The binder covers a largely helical patch on a bacterial DUF4160 domain-containing protein, where methionine, leucine, isoleucine and alanine form a nonpolar surface bordered by arginines and a few acidic residues.

The target sequence is: MPTVLRERGFRLFFYSDEGSPLEPCHVHVTNGDGEAKFWLGDEVSVAYNHGLNRRDLSMAMLIVRAHRSVLERAWHGYFG

The starting binder, a nanobody (VHH), is: EVQLVESGGGQVETGGSLRLSCQASGSVDGIEFMAWFRQRPGKEREFVATIFTDNGDTTYGSSVKGRFTISRDNAKSTVYLQMNSLKPEDTAVYYCYAITDDDDSWGQGTQVTVSS

Predicted structure:
Amino acid sequence: MPTVLRERGFRLFFYSDEGSPLEPCHVHVTNGDGEAKFWLGDEVSVAYNHGLNRRDLSMAMLIVRAHRSVLERAWHGYFG
Amino acid sequence: EVQLVESGGGQVETGGSLRLSCQASGSVDGIEFMAWFRQRPGKEREFVATIFTDNGDTTYGSSVKGRFTISRDNAKSTVYLQMNSLKPEDTAVYYCYAITDDDDSWGQGTQVTVSS
């Protein structure tokens, strides 16, 4: 599972098997206690949240927004 | 706890500019980022802009990128939203938002109205 970056106790990564069939551009974020998946469409949106509380989900989403360009380039480089 | 107070809202014509302010008080040393959200009539709150307090990184929602600028006064725990080239669809209540190590806080909001 390639890690794209780590920030503020979160790890942003991909699962290697999500490129076949190719999914929309996305990223997974974990803090070790829970995990969320975000779609990188026109706006960042939550695909799911498994165990992040309100504060941690909000932080994860803002980190994803802050690094969107890096995450999109990494996704396309890995899957594309 | 952190308290957030927005100011600078008002009425302006299409193409005009406004600058919003949000001052944080209380336990401000723990703030990791500050952000602006807005709620347009009949819509859910949507992201506008954020700034991280440690490195100054900024990010914008797609509908405001290039027109709005978030900035921070390092000494005062205050963030600003400079809104240029305003459109009627920018009419909303604008909310300041802050996250600390273990909590988050919202301001009460400030109304921005952009007339045709």

Every complex described here is a computed model, and every binding outcome is a prediction drawn from such models rather than a measurement. Residues are numbered sequentially along each chain, not by an antibody scheme, and replacements always belong to the binder. The starting design is the initial running best.

The first variant, p.Glu32Gln + p.Asp54Glu + p.Thr59Tyr, comes out behind in the prediction. In the running best, Glu32 of CDR1 forms salt bridges with target Arg8 and Arg55. In CDR2, Asp54 also pairs with target Arg8, while Thr59 lies against target Arg65 and Ala66 and hydrogen-bonds to the Arg65 backbone. The variant cannot be placed reliably on the target. Tyrosine may crowd the threonine site, but its effect is not isolated.

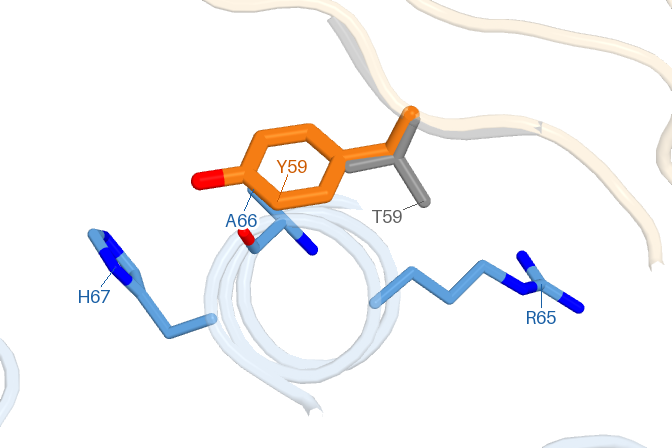
The p.Thr59Tyr replacement is overlaid on the earlier pose, with the old side chain gray, the new one orange, and target Arg65, Ala66 and His67 blue. Throughout, dashed lines are the polar contacts of just the one model drawn; only those that persist from model to model count as bonds in the text.

The pair p.Phe33Tyr + p.Asp54Tyr is disfavored by the calculation. Phe33 of CDR1 rests on target Met59 and Leu62, nonpolar neighbors that may suit an added hydroxyl poorly. The second tyrosine removes a charge partner for target Arg8. No dependable arrangement emerges to separate these effects.

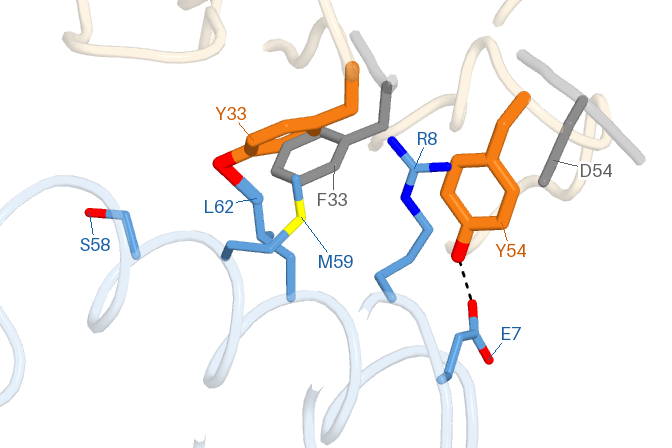
The replacements p.Phe33Tyr + p.Asp54Tyr are shown with target Arg8, Met59 and Leu62.

In CDR3, p.Tyr97Arg + p.Thr100Glu is inferior by the score. Binder Tyr97 contacts target Leu62 and hydrogen-bonds to target Ser58, while Thr100 bonds through its backbone to target Arg55. The new contacts are uncertain, but trading an aromatic ring for a positive charge plausibly suits this arginine-bordered patch badly.

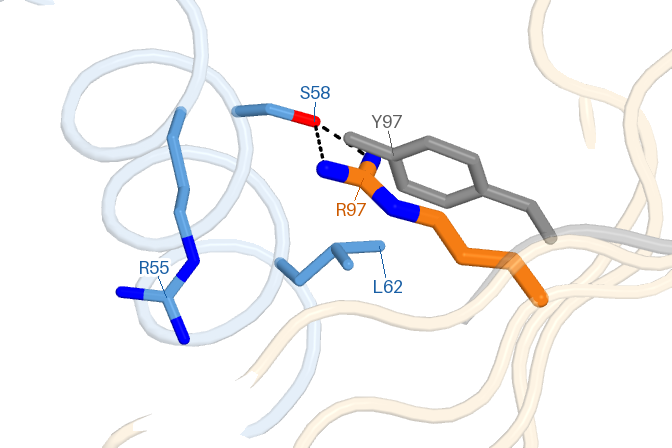
The p.Tyr97Arg site is shown beside target Arg55, Ser58 and Leu62.

With p.Thr50Glu + p.Asp54Glu + p.Ile99Gly, the design falls behind in the prediction. Thr50 of CDR2 touches target Leu62, and Ile99 of CDR3 fits against target Arg55, Ser58 and Met59. Placing a charge beside leucine and deleting the isoleucine side chain could each explain why the model finds no settled complex.

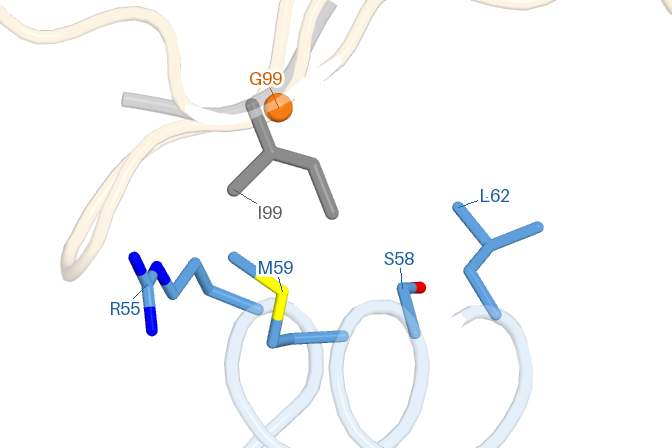
An overlay on the earlier pose shows p.Ile99Gly with target Arg55, Ser58 and Met59.

The combination p.Glu32Lys + p.Phe33Trp + p.Asp102Gly is disfavored by the calculation. Lysine reverses the charge facing target Arg8 and Arg55, and tryptophan enlarges the ring on target Met59 and Leu62. Asp102 of CDR3 only grazes target Arg55. Repulsion and crowding are reasonable suspects, although the variant's placement is unresolved.

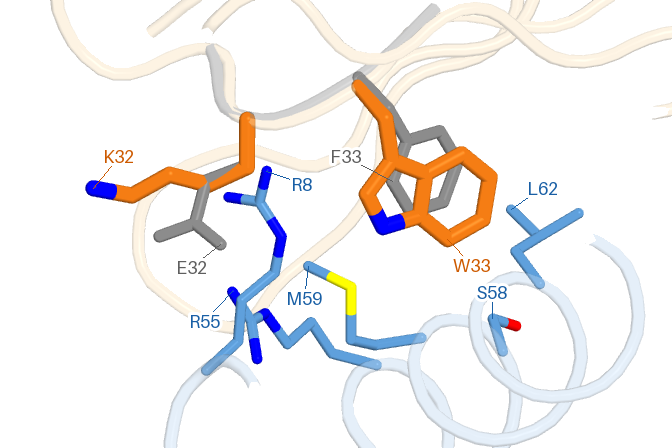
The replacements p.Phe33Trp + p.Glu32Lys are laid onto the earlier pose near target Arg8, Arg55, Met59 and Leu62.

Within CDR2, p.Thr50Pro + p.Phe52Trp + p.Asp54Asn proves inferior by the score. Binder Phe52 lies against target Arg8, Ile63 and Ala66, where tryptophan may be too large. Proline may distort the backbone near target Leu62, and asparagine cannot keep the salt bridge to target Arg8. Without a trustworthy complex, the cause remains open.

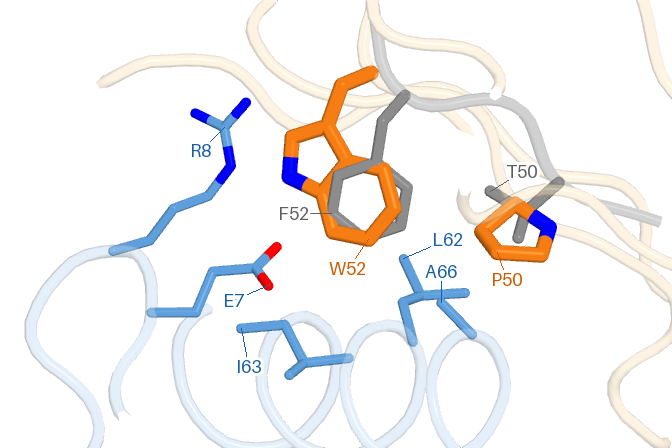
The replacements p.Phe52Trp + p.Thr50Pro appear with target Arg8, Leu62, Ile63 and Ala66.

The variant p.Phe52Trp + p.Asp101Tyr comes out behind in the prediction. Asp101 of CDR3 holds target Arg55 through a backbone hydrogen bond, which tyrosine could in principle retain. The binder's position is again uncertain, adding to the suspicion of tryptophan without proving it responsible.

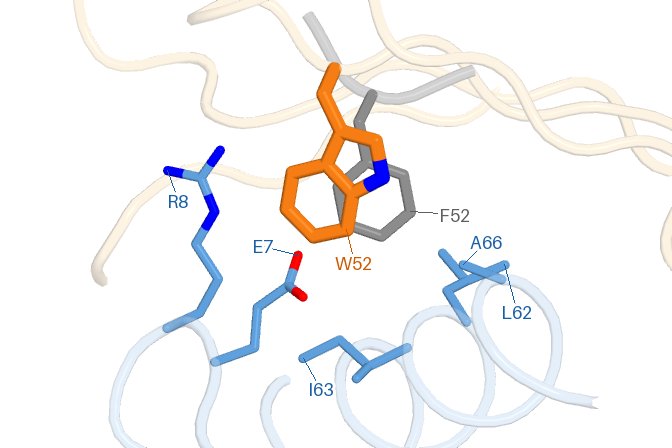
The p.Phe52Trp site is drawn with target Arg8, Ile63 and Ala66.

The pair p.Glu32Asp + p.Ile99Val is disfavored by the calculation. Each replacement keeps its chemical class but loses a carbon. No reliable new contacts can be read, yet the result suggests that reach matters, whether from binder position 32 to target Arg8 and Arg55 or from position 99 to the target helix.

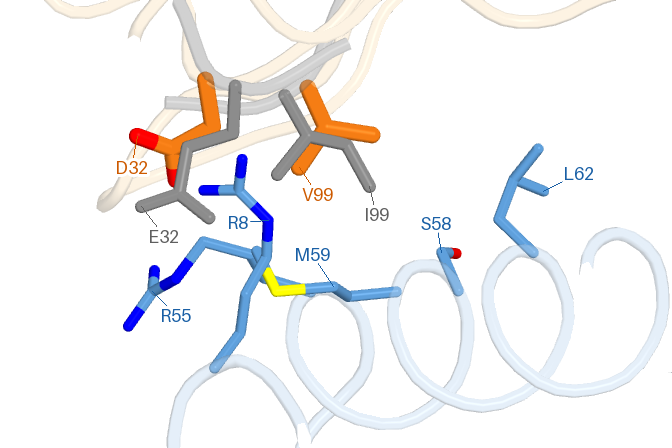
The replacements p.Ile99Val + p.Glu32Asp are shown with target Arg8, Arg55, Ser58 and Met59.

Next, p.Phe52Val + p.Thr100Asn + p.Asp103Pro is inferior by the score. Short, branched valine may fail to reach the surface around target Arg8 that phenylalanine covers. In CDR3, Thr100 uses its backbone and Asp103 only brushes target Arg54 and Arg55, but replacing them could reshape the loop. The modeled complex is too doubtful to decide.

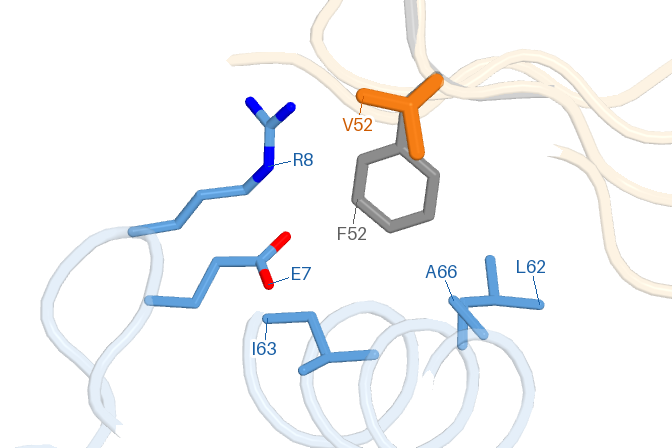
An overlay on the earlier pose shows p.Phe52Val near target Arg8, Ile63 and Ala66.

The variant p.Phe52Met + p.Asp102Gln comes out far ahead in the prediction and becomes the running best. Where phenylalanine packs firmly, Met52 only skims target Glu7, Arg8 and Ala66, and Gln102 remains marginal at target Arg55. Binder Glu32 also loses its salt bridge to target Arg55, and Tyr97 its hydrogen bond to target Ser58. These contacts do not explain the gain. Flexible methionine may let the surfaces settle together more easily, but neither replacement is tested alone. Both are carried forward.

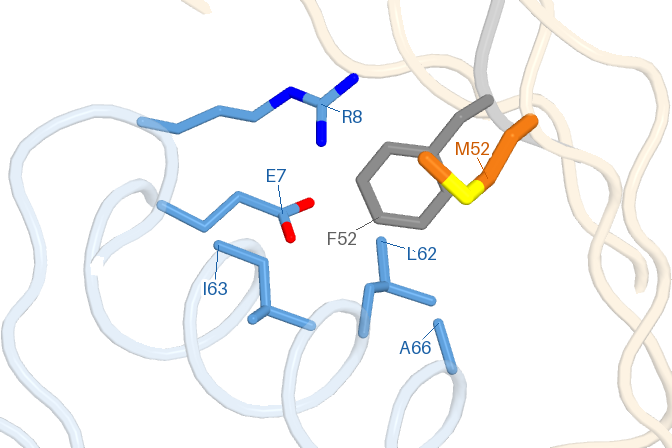
The p.Phe52Met site is drawn with target Glu7, Arg8 and Ala66.

On this background, p.Glu32Ile + p.Phe33Asn + p.Thr100Ile is strongly disfavored by the calculation. In the running best, Phe33 spans target Arg8, Met59, Leu62 and Ile63, Glu32 still pairs with target Arg8, and Thr100 keeps its backbone bond. The variant has no credible placement, perhaps because small, polar asparagine cannot cover the nonpolar patch and isoleucine offers arginine no polar partner.

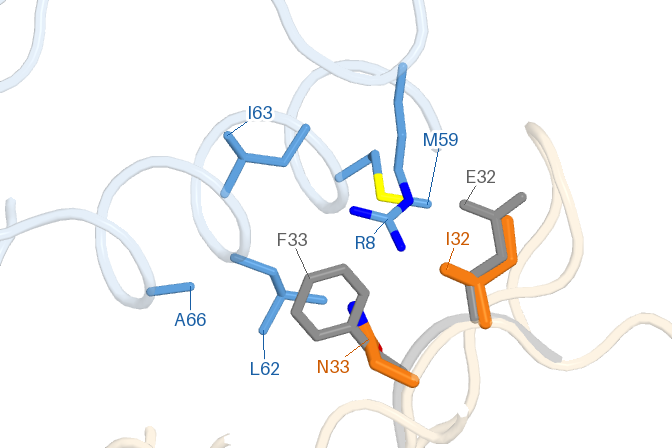
The replacements p.Phe33Asn + p.Glu32Ile are laid onto the earlier pose with target Arg8, Met59, Leu62 and Ile63.

The CDR3 pair p.Ile99Leu + p.Thr100Asp is far inferior by the score. The original residues meet target Arg55, with Ile99 also against target Ser58 and Met59. Leucine is equally large but branches differently, so shape may matter here; alternatively, aspartate may disturb the neighboring backbone bond. The new geometry cannot be established.

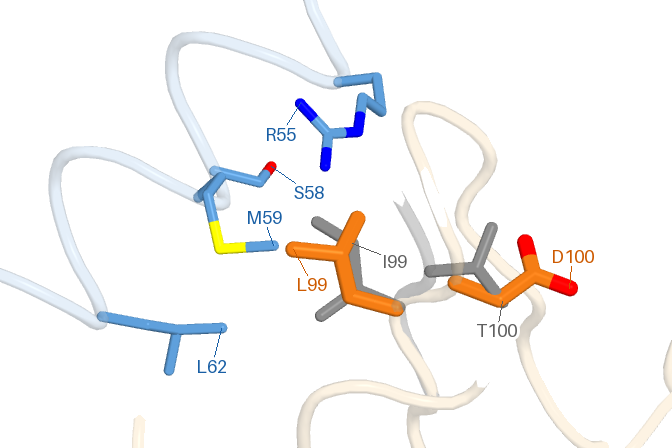
An overlay on the earlier pose shows p.Ile99Leu + p.Thr100Asp with target Arg55, Ser58 and Met59.

With p.Phe33Trp + p.Tyr97Trp + p.Asp103Asn, the design falls far behind in the prediction. Binder Phe33 is already closely surrounded, whereas Tyr97 lightly touches target Ser58 and Leu62, and Asp103 grazes target Arg55. The larger rings may overfill the interface, although no firm model of the complex confirms this.

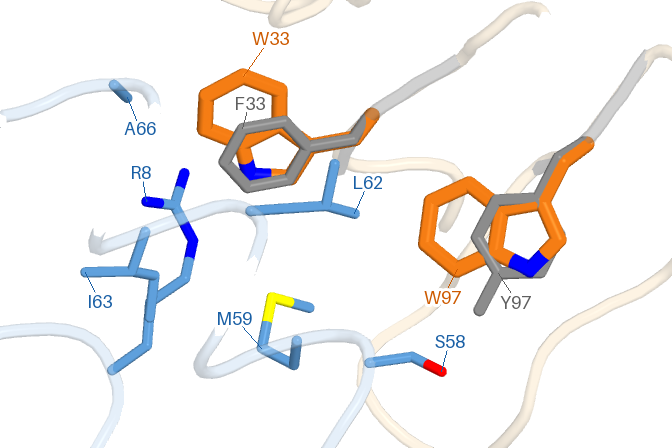
The replacements p.Phe33Trp + p.Tyr97Trp are overlaid on the earlier pose near target Ser58, Met59, Leu62 and Ile63.

The variant p.Asp54Gln + p.Asp104Glu is about level by the score and is not carried forward. Binder position 54 exchanges its salt bridge with target Arg8 for a faint contact. In CDR3, position 104 trades a salt bridge with target Arg54 for a hydrogen bond to target Ser58. Neither bridge appears essential, though opposing effects could cancel.

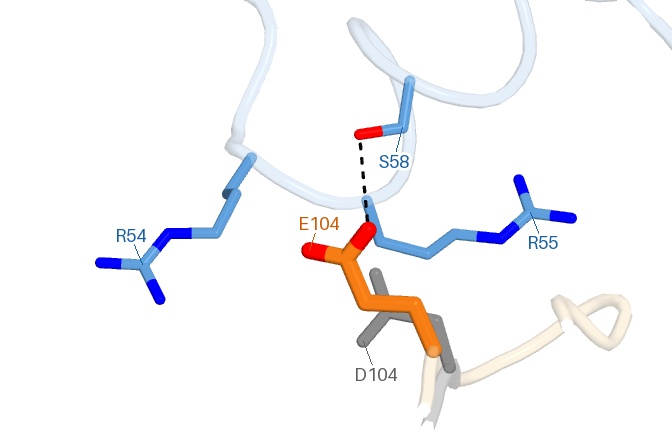
The p.Asp104Glu site is shown beside target Arg54, Arg55 and Ser58.

The combination p.Glu32Gln + p.Asp54Gly + p.Thr59Gly is favored by the calculation, and all three replacements join the running best. Gln32 replaces the salt bridge to target Arg8 with a hydrogen bond while still lying against that arginine and target Met59. Gly54 has no lasting contact, and Gly59 only brushes target Arg65 and Ala66, giving up threonine's packing on Arg65. Meanwhile, binder Met52 settles against target Glu7 and Arg8, and binder Thr53 gains a backbone hydrogen bond to Arg8. The glycines may free CDR2 to adjust. Since Gln32 also occurs in the first variant, the accompanying residues evidently matter.

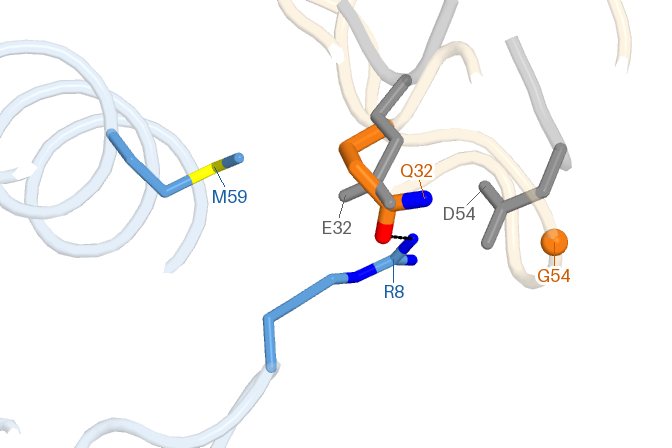
The replacements p.Glu32Gln + p.Asp54Gly appear with target Arg8 and Met59.

The variant p.Ala35Lys + p.Asp57Leu + p.Tyr97Trp comes out far behind in the prediction. Ala35 of CDR1 sits just at the edge of target Leu62, on which binder Tyr97 now rests, and Asp57 of CDR2 skims target Ala66 and His67. No reliable complex results. A long charged chain and a larger ring may both fit poorly around that leucine.

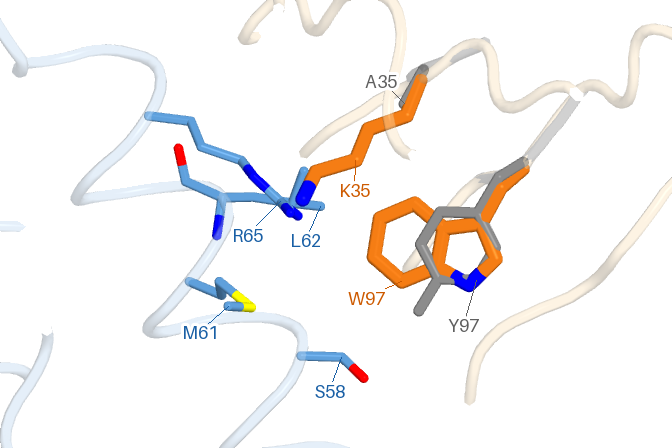
An overlay on the earlier pose shows p.Ala35Lys + p.Tyr97Trp with target Ser58, Met61, Leu62 and Arg65.

The best design overall carries p.Glu32Gln + p.Phe52Met + p.Asp54Gly + p.Thr59Gly + p.Asp102Gln. It is far superior to the start by the score, and its interface is modeled with confidence.

Its sequence is: EVQLVESGGGQVETGGSLRLSCQASGSVDGIQFMAWFRQRPGKEREFVATIMTGNGDTGYGSSVKGRFTISRDNAKSTVYLQMNSLKPEDTAVYYCYAITDQDDSWGQGTQVTVSS

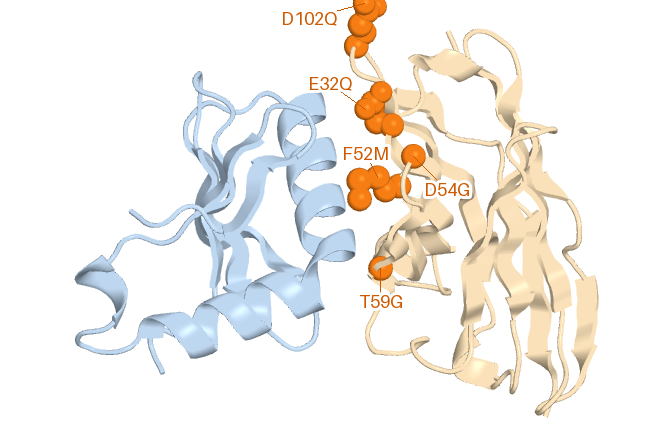
The whole final complex shows the target in pale blue and the binder in pale orange, with side chains that differ from the start as orange spheres.

Against this target, the predictions favor close, mostly nonpolar coverage of the helix bearing Met59, Leu62 and Ile63. The binder supplies it with aromatic Phe33, framework Phe47 and Tyr97, compact Thr50 and branched Ile99. Around target Arg8, they favor a polar side chain of glutamine's length at binder position 32, flexible methionine at 52 and hydrogen bonds from Thr53, in a CDR2 with glycines at 54 and 59. At the edges, the backbones of binder Thr100 and Asp101 hold target Arg55, and framework Ser62 hydrogen-bonds to target Glu43.

The predictions disfavor variants that put tryptophan at binder positions 33, 52 or 97, introduce charge beside target Leu62, or shorten or reshape binder Ile99, although each of these lessons comes from combined replacements. Despite the target's many arginines, fit and hydrogen bonding appear to count for more in predicted binding than keeping every salt bridge.